# Designing a minibinder against acylphosphatase

The target is an acylphosphatase from Campylobacterota.

Target sequence: MEWYRFIIFGKVQGVFYRKFVSQAMMKKHYKGYIQNLDDGTVEVVAEVFDDDFNTFMAILNEGSPSSLVEDIQYEIIDDAEFTTDGFEIRY

Starting binder sequence: MPLVKMAVPERDRRRMEAPMERALDRAEDEAAREGVRVEPLERDARNGVATYRVGSPDGARRFAHFFRSFLSREERRGVRITGRIR

Backbone model:
Amino acid sequence: MEWYRFIIFGKVQGVFYRKFVSQAMMKKHYKGYIQNLDDGTVEVVAEVFDDDFNTFMAILNEGSPSSLVEDIQYEIIDDAEFTTDGFEIRY
Amino acid sequence: MPLVKMAVPERDRRRMEAPMERALDRAEDEAAREGVRVEPLERDARNGVATYRVGSPDGARRFAHFFRSFLSREERRGVRITGRIR
Repeated sequence: MEWYRFIIFGKVQGVFYRKFVSQAMMKKHYKGYIQNLDDGTVEVVAEVFDDDFNTFMAILNEGSPSSLVEDIQYEIIDDAEFTTDGFEIRY
Repeated sequence: MPLVKMAVPERDRRRMEAPMERALDRAEDEAAREGVRVEPLERDARNGVATYRVGSPDGARRFAHFFRSFLSREERRGVRITGRIR
């Protein structure tokens, strides 16, 4: 298990991306948060277990009915500050 | 094609050169043992940079984990690991 910071590029703001992704993450009981960034990208910070990696990536790539993911960049981080609520949207 | 990049901030380059070089060597050996295809595009531990092309998103995750596993907790704080999945 590792903590990741993902940056999602594409048609990902103004298309309900955060809503659909967060709902899928909550259903799977994943921990982290999702946030729009000022440069038009979406940030996802999450704890990802090895067995969950492919499912997690599938959720990020699928997004919403109206989104289009063009690129996903990541950074492995040591720890992340998060709430006790599991997965959340940050504004 | 997925990438894994390692970068050491300028302030840590001297102390991290040897640990990074050893961890890169060991990570490449482990990748070969585990069947994870990696290709060094850039490798310069003196300047604190390395970039690898990896055959798959899961392979990129695994290679990054191999590299980190050969560093102490303190050494891990001296290197940023980033990349691309798509």

All structures and binding effects described here are computed, and none has been tested in the lab.

## The binder's fourth strand and second helix

The starting design is the first reference. The opening variant combines p.His65Phe in the binder's second helix with p.Arg84Tyr in its fourth strand. His65 rests against target Glu2, and Arg84 against target Asp71. Predicted affinity falls, and the model cannot place the binder reliably. Aromatic rings may be poor partners for these acidic residues, though either mutation could be responsible.

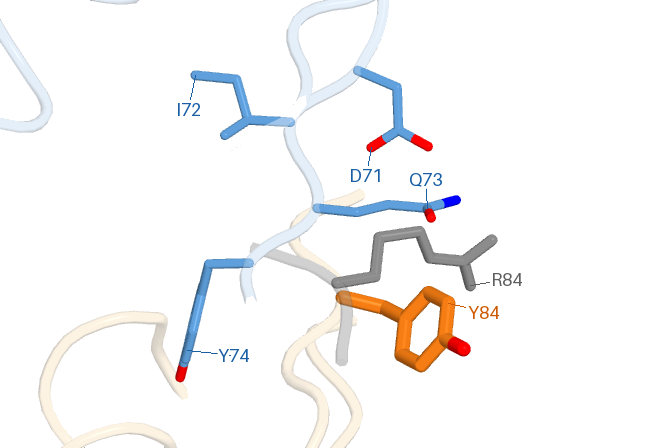
The p.Arg84Tyr site near target Asp71 to Tyr74, with the old side chain in gray, the new one in orange and target residues in blue. Only one of the repeated predictions is pictured each time, with dashes for its possible hydrogen bonds; some don't hold up in repeat predictions, and the text doesn't count them.

Next come p.Ala60Gln and p.Arg61Leu in the second helix, with p.Arg80Met in the fourth strand. Ala60 grazes target Tyr74, Arg61 lies against target Phe53 and forms a salt bridge with Asp50, and Arg80 pairs with target Glu75. This variant is predicted to bind more weakly, with no dependable pose. Removing two charge pairs is a plausible cause.

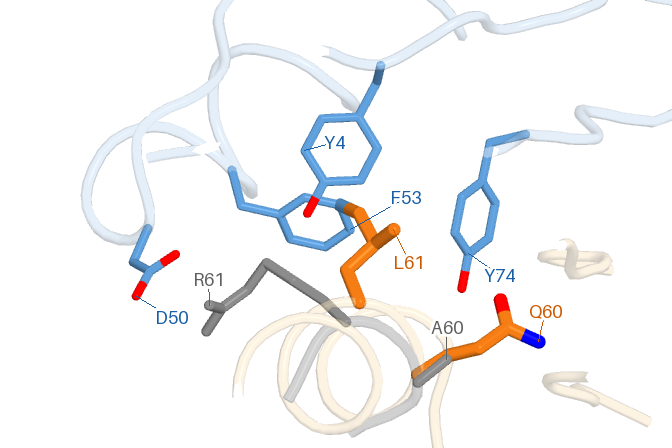
The p.Arg61Leu and p.Ala60Gln sites with target Tyr4, Asp50, Phe53 and Tyr74.

The pair p.Arg68Glu and p.Arg86Glu reverses two charges. From the second helix, Arg68 forms salt bridges with target Glu2 and Asp78 and touches Ile76. At the binder's C-terminus, Arg86 hydrogen-bonds to target Asn61 and leans on Asp71. Predicted affinity falls, and the binding geometry is uncertain. The target's acidic side chains probably repel the new glutamates.

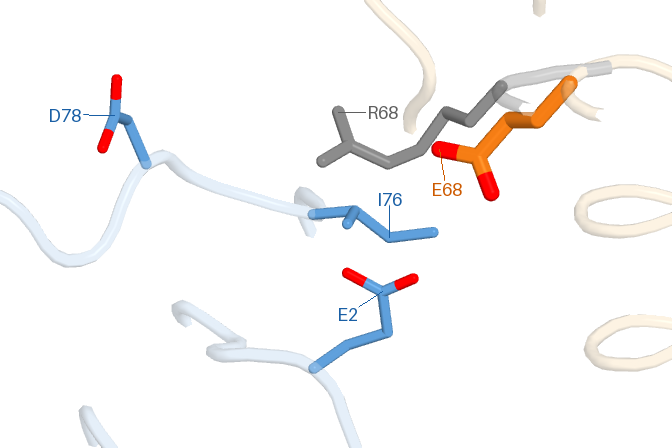
The p.Arg68Glu site with target Glu2, Ile76 and Asp78.

## The C-terminal loop and adjoining strand

The mutation p.Ile85Phe sits just beyond the fourth strand. Ile85 touches target Met57, Ile72 and Tyr74, and shares a backbone hydrogen bond with Ile72. The variant is predicted to bind more tightly and becomes the reference.

Phe85 keeps those contacts and also reaches target Tyr4, Phe6 and Phe53. Its larger ring seems to fill a hydrophobic pocket between the target's sheet and helix that isoleucine only partly occupies. Binder Pro57 and Asp58 also settle against target Phe53.

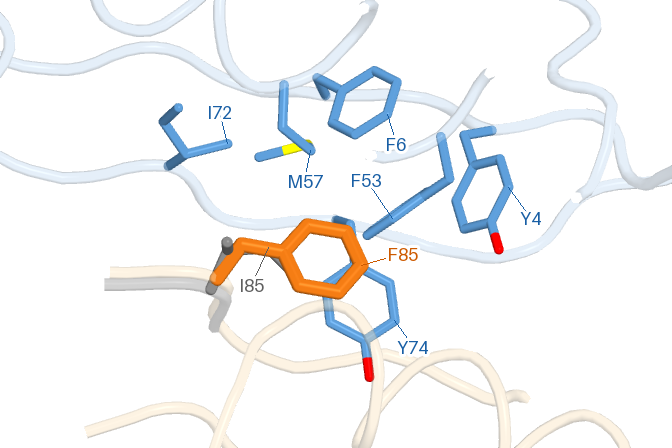
The p.Ile85Phe site among target Tyr4, Phe6, Phe53, Met57, Ile72 and Tyr74.

Two positions earlier, p.Gly83Arg replaces a glycine whose backbone hydrogen-bonds to that of target Tyr74. Predicted affinity falls sharply, and no convincing pose emerges. The binder's strand pairs edge to edge with a target strand here, and a long side chain may not fit while the backbones stay so close.

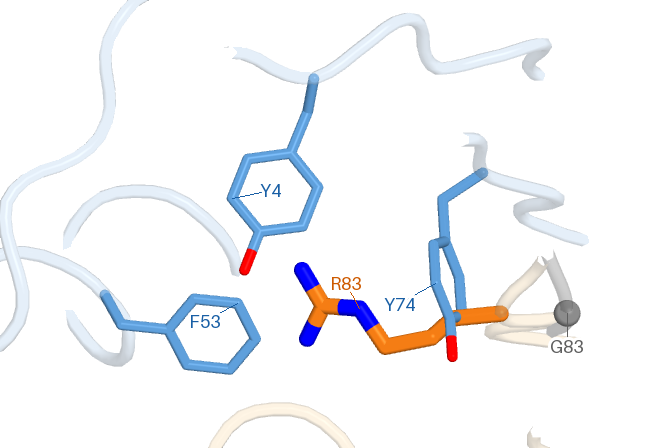
The p.Gly83Arg variant laid onto the reference pose, with target Tyr4, Phe53 and Tyr74.

Another variant joins p.Leu3Met, in the first strand, with p.Arg84Met. The backbone of Leu3 hydrogen-bonds to target Tyr74, and in the current reference Arg84 forms a salt bridge with target Asp71. The design is predicted to bind much more weakly, and its placement is unresolved. Methionine cannot supply that salt bridge, but the change at position 3 may also contribute.

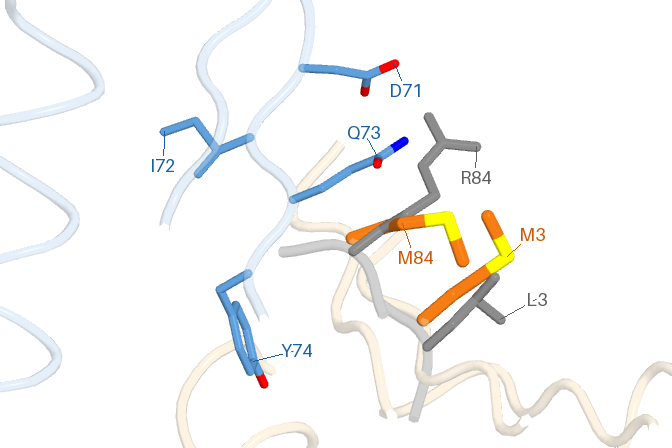
The p.Arg84Met and p.Leu3Met sites beside target Asp71 to Tyr74.

With p.Arg80Val and p.Arg84Ala, small nonpolar residues replace the arginines that pair with target Glu75 and Asp71, respectively. Predicted affinity falls. Val80 still touches target Glu75, while Ala84 only skims the target strand from Asp71 to Tyr74. Both salt bridges are gone, suggesting that simple contact is no substitute for complementary charge along this edge.

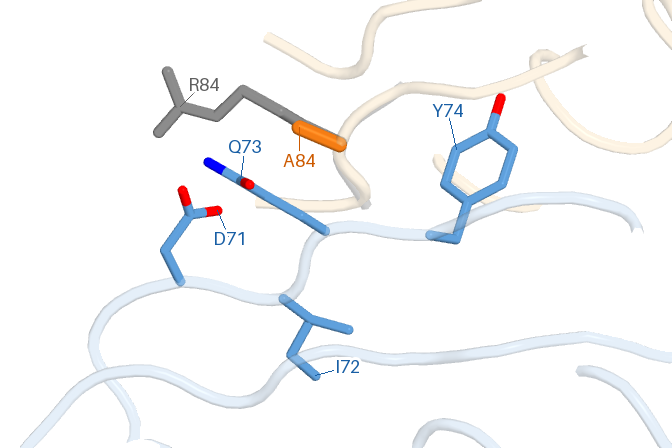
The p.Arg84Ala site opposite target Asp71, Ile72, Gln73 and Tyr74.

## Helix and strand contacts around target Ile76 and Phe53

The mutations p.Arg68Asn and p.Ile81His alter two residues that rest on target Ile76. Arg68 also pairs with target Glu2, and Ile81 shares a backbone hydrogen bond with Ile76. The result is a large fall in predicted affinity, without a trustworthy model of the complex. Asparagine lacks arginine's reach and charge, and histidine is a more polar neighbor for isoleucine, so either could be at fault.

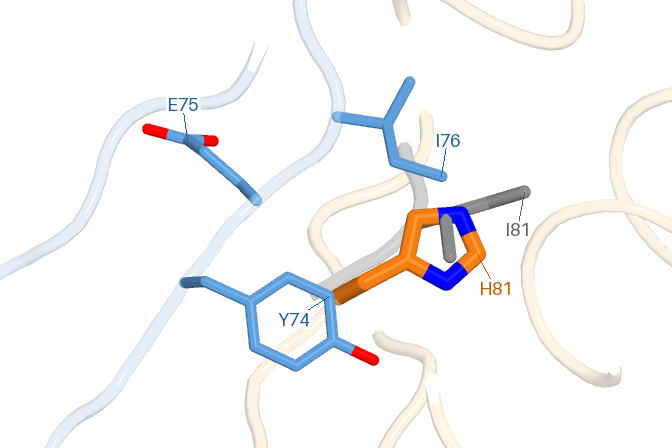
The p.Ile81His site with target Tyr74, Glu75 and Ile76.

The next variant carries p.Arg61Ser, p.Arg68Lys and p.Thr82Ser. In the reference, Arg61 engages target Asp50 and Phe53, Arg68 meets target Glu2 and Ile76, and Thr82 lies against target Glu75. This combination is predicted to bind far more weakly.

Many contacts survive or are replaced. Ser61 hydrogen-bonds to target Tyr4 and Asp50 and touches Phe53, Lys68 forms salt bridges with target Glu2 and Asp78, and Ser82 stays against target Glu75. However, position 61 loses its salt bridge, position 68 leaves target Ile76, and binder Asp58 trades its contact with target Phe53 for a backbone hydrogen bond to Asn54. The new polar contacts apparently fail to cover those losses.

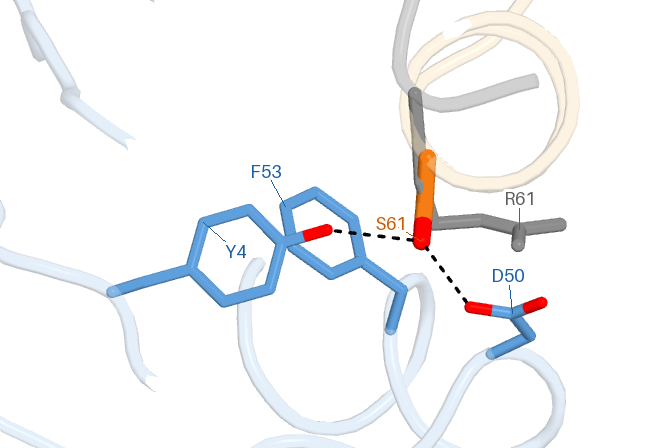
The p.Arg61Ser site with target Tyr4, Asp50 and Phe53.

Three other mutations arrive together: p.Arg37Pro, p.Asp58Trp and p.Ile81Val. Arg37 is in a loop with no lasting target contact, Asp58 touches target Phe53 from the second helix, and Ile81 meets target Ile76 through both packing and a backbone hydrogen bond. Predicted affinity rises, and all three enter the reference.

Trp58 lies across target Asp50 and Phe53, Val81 preserves both interactions with target Ile76, and Pro37 stays out of the interface. Binder Arg61 now touches target Tyr4 and hydrogen-bonds to it and to the Val48 backbone. Swapping a negative charge near target Asp50 for a broad ring could explain the gain, but no variant isolates that mutation.

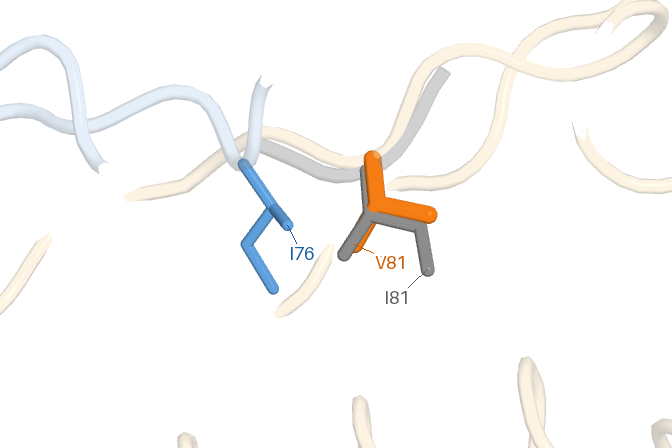
The p.Ile81Val site beside target Ile76.

Next to the new tryptophan, p.Pro57Tyr replaces a proline that sits against target Phe53. Predicted affinity falls steeply. Tyr57 keeps that contact and adds target Met57, so the contacts alone do not explain the result. Perhaps the compact, rigid proline helps shape this end of the helix.

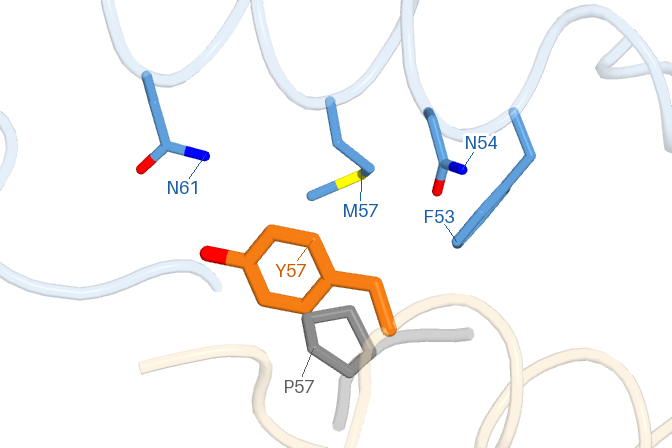
The p.Pro57Tyr site with target Phe53, Asn54, Met57 and Asn61.

## Behind the interface

The pair p.Met6Leu and p.Arg22Ala changes the binder's first strand and first helix, at positions that make no consistent contact with the target. This variant is predicted to bind more tightly and takes over as the reference. Neither new residue engages the target, and binder Arg61 loses its packing against target Tyr4 while keeping the hydrogen bond. These contacts offer no explanation, though an effect on the binder's own fold is possible.

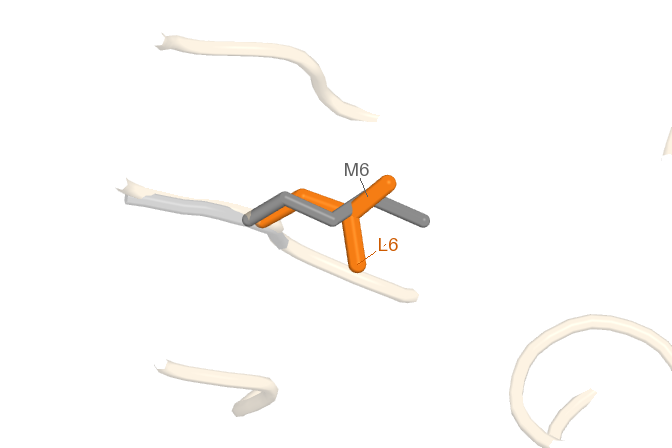
The p.Met6Leu site, with no target residue near enough to draw.

## Along the paired strands

In the next variant, p.Arg77Ser accompanies p.Gly83Asp. Arg77, in the third helix, brushes target Asp78, while Gly83 makes its backbone hydrogen bond with target Tyr74. There is a large fall in predicted affinity, and the model finds no reliable arrangement. Crowding at position 83 would fit the earlier arginine result, although losing Arg77 may matter too.

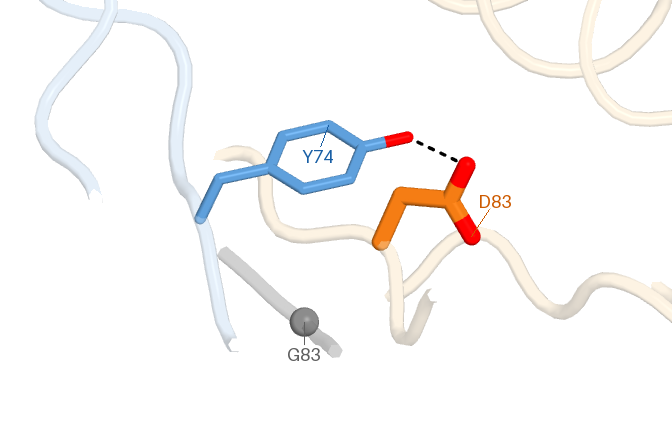
The p.Gly83Asp site beside target Tyr74.

On its own, p.Gly83Leu puts an uncharged side chain on that same backbone partner of target Tyr74. The variant is predicted to bind more weakly. It adopts a different pose, in which Leu83 rests on target Tyr74 and bonds to the Ile72 backbone instead. Positive, negative and nonpolar replacements all appear in designs with lower predicted affinity, which points to a shortage of space.

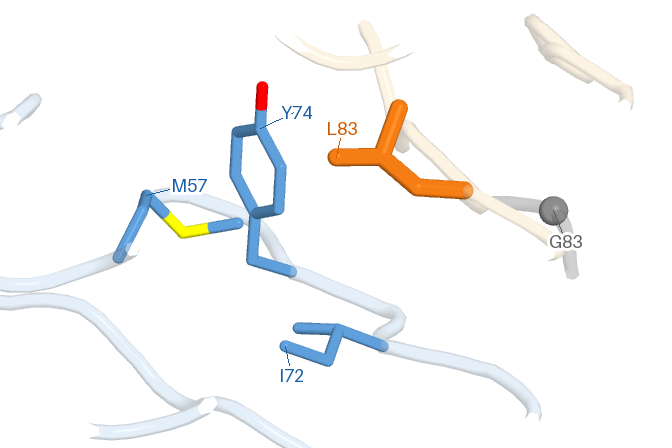
The p.Gly83Leu site with target Met57, Ile72 and Tyr74, with the reference binder laid onto the new pose.

Another combination is p.Gly59Ala, p.Arg80His and p.Thr82Ile. Gly59, in the second helix, has no regular target partner, and Arg80 forms the salt bridge with target Glu75. Thr82 touches that glutamate and makes a backbone hydrogen bond to target Tyr74. Predicted affinity falls markedly, leaving the pose in doubt. Histidine, shorter and mostly neutral, probably cannot maintain the salt bridge, but the three effects cannot be separated.

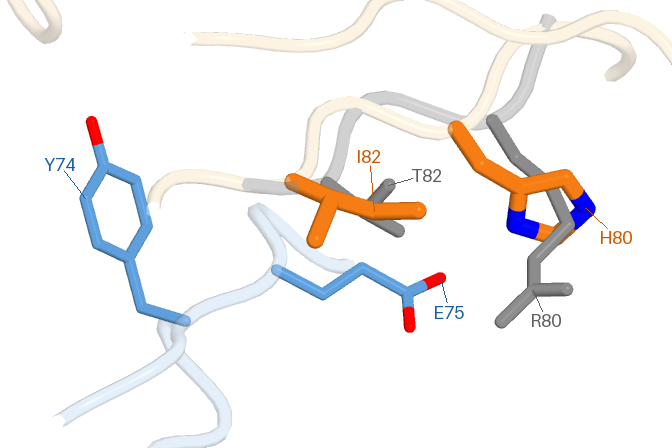
The p.Thr82Ile and p.Arg80His sites with target Tyr74 and Glu75.

The mutations p.Val81Ser and p.Phe85Asp make two hydrophobic positions polar. Val81 lies against target Ile76, and Phe85 occupies the pocket that includes target Phe6, Phe53 and Met57. This design is predicted to bind much more weakly and cannot be positioned with confidence. Burying a charge in that pocket is likely to be costly, and serine offers little nonpolar surface.

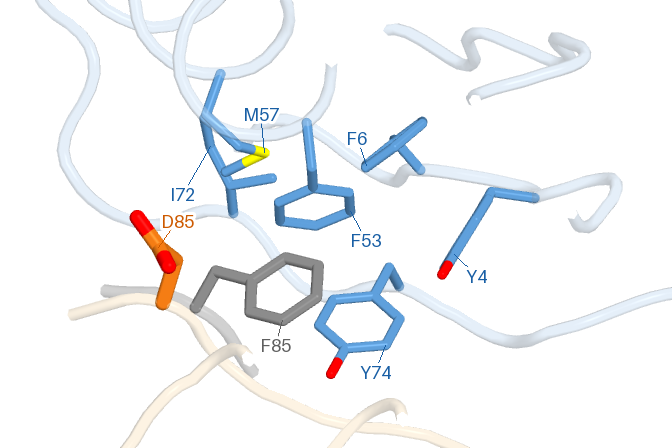
The p.Phe85Asp site among target Tyr4, Phe6, Phe53, Met57, Ile72 and Tyr74.

## The whole interface

The best design carries p.Met6Leu, p.Arg22Ala, p.Arg37Pro, p.Asp58Trp, p.Ile81Val and p.Ile85Phe. It is predicted to bind far more tightly than the starting design, and its interface is modeled with confidence.

Final binder sequence: MPLVKLAVPERDRRRMEAPMEAALDRAEDEAAREGVPVEPLERDARNGVATYRVGSPWGARRFAHFFRSFLSREERRGVRVTGRFR

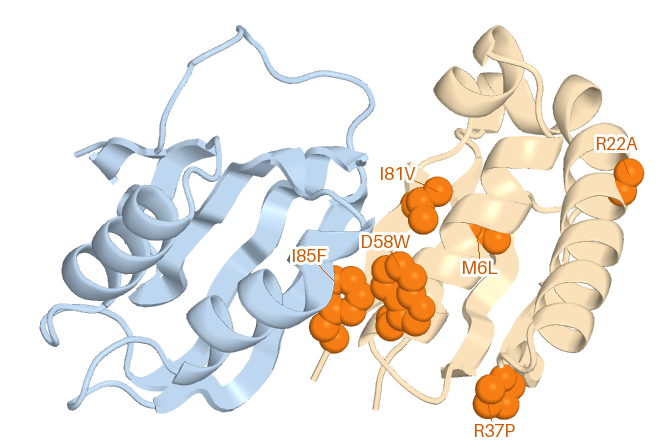
The final complex, with the target in pale blue, the binder in pale orange and side chains that differ from the start as orange spheres.

The predictions favor a binder whose backbone pairs with target Ile72, Tyr74 and Ile76. Along that stretch, they favor valine or isoleucine at binder position 81, glycine at 83, and phenylalanine at 85 to fill the hydrophobic pocket. Of the retained mutations, only p.Ile85Phe is shown to help by itself. On the binder's helix, Pro57 and Trp58 cover target Phe53.

Around this core, the models favor long, positive side chains facing the target's acids: binder Arg61 for Asp50, Arg68 for Glu2 and Asp78, Arg80 for Glu75, and Arg84 for Asp71, although that evidence comes from combined mutations. They argue against shortening these arginines or removing their charge, adding bulk at position 83, putting tyrosine at 57, or making positions 81 and 85 polar.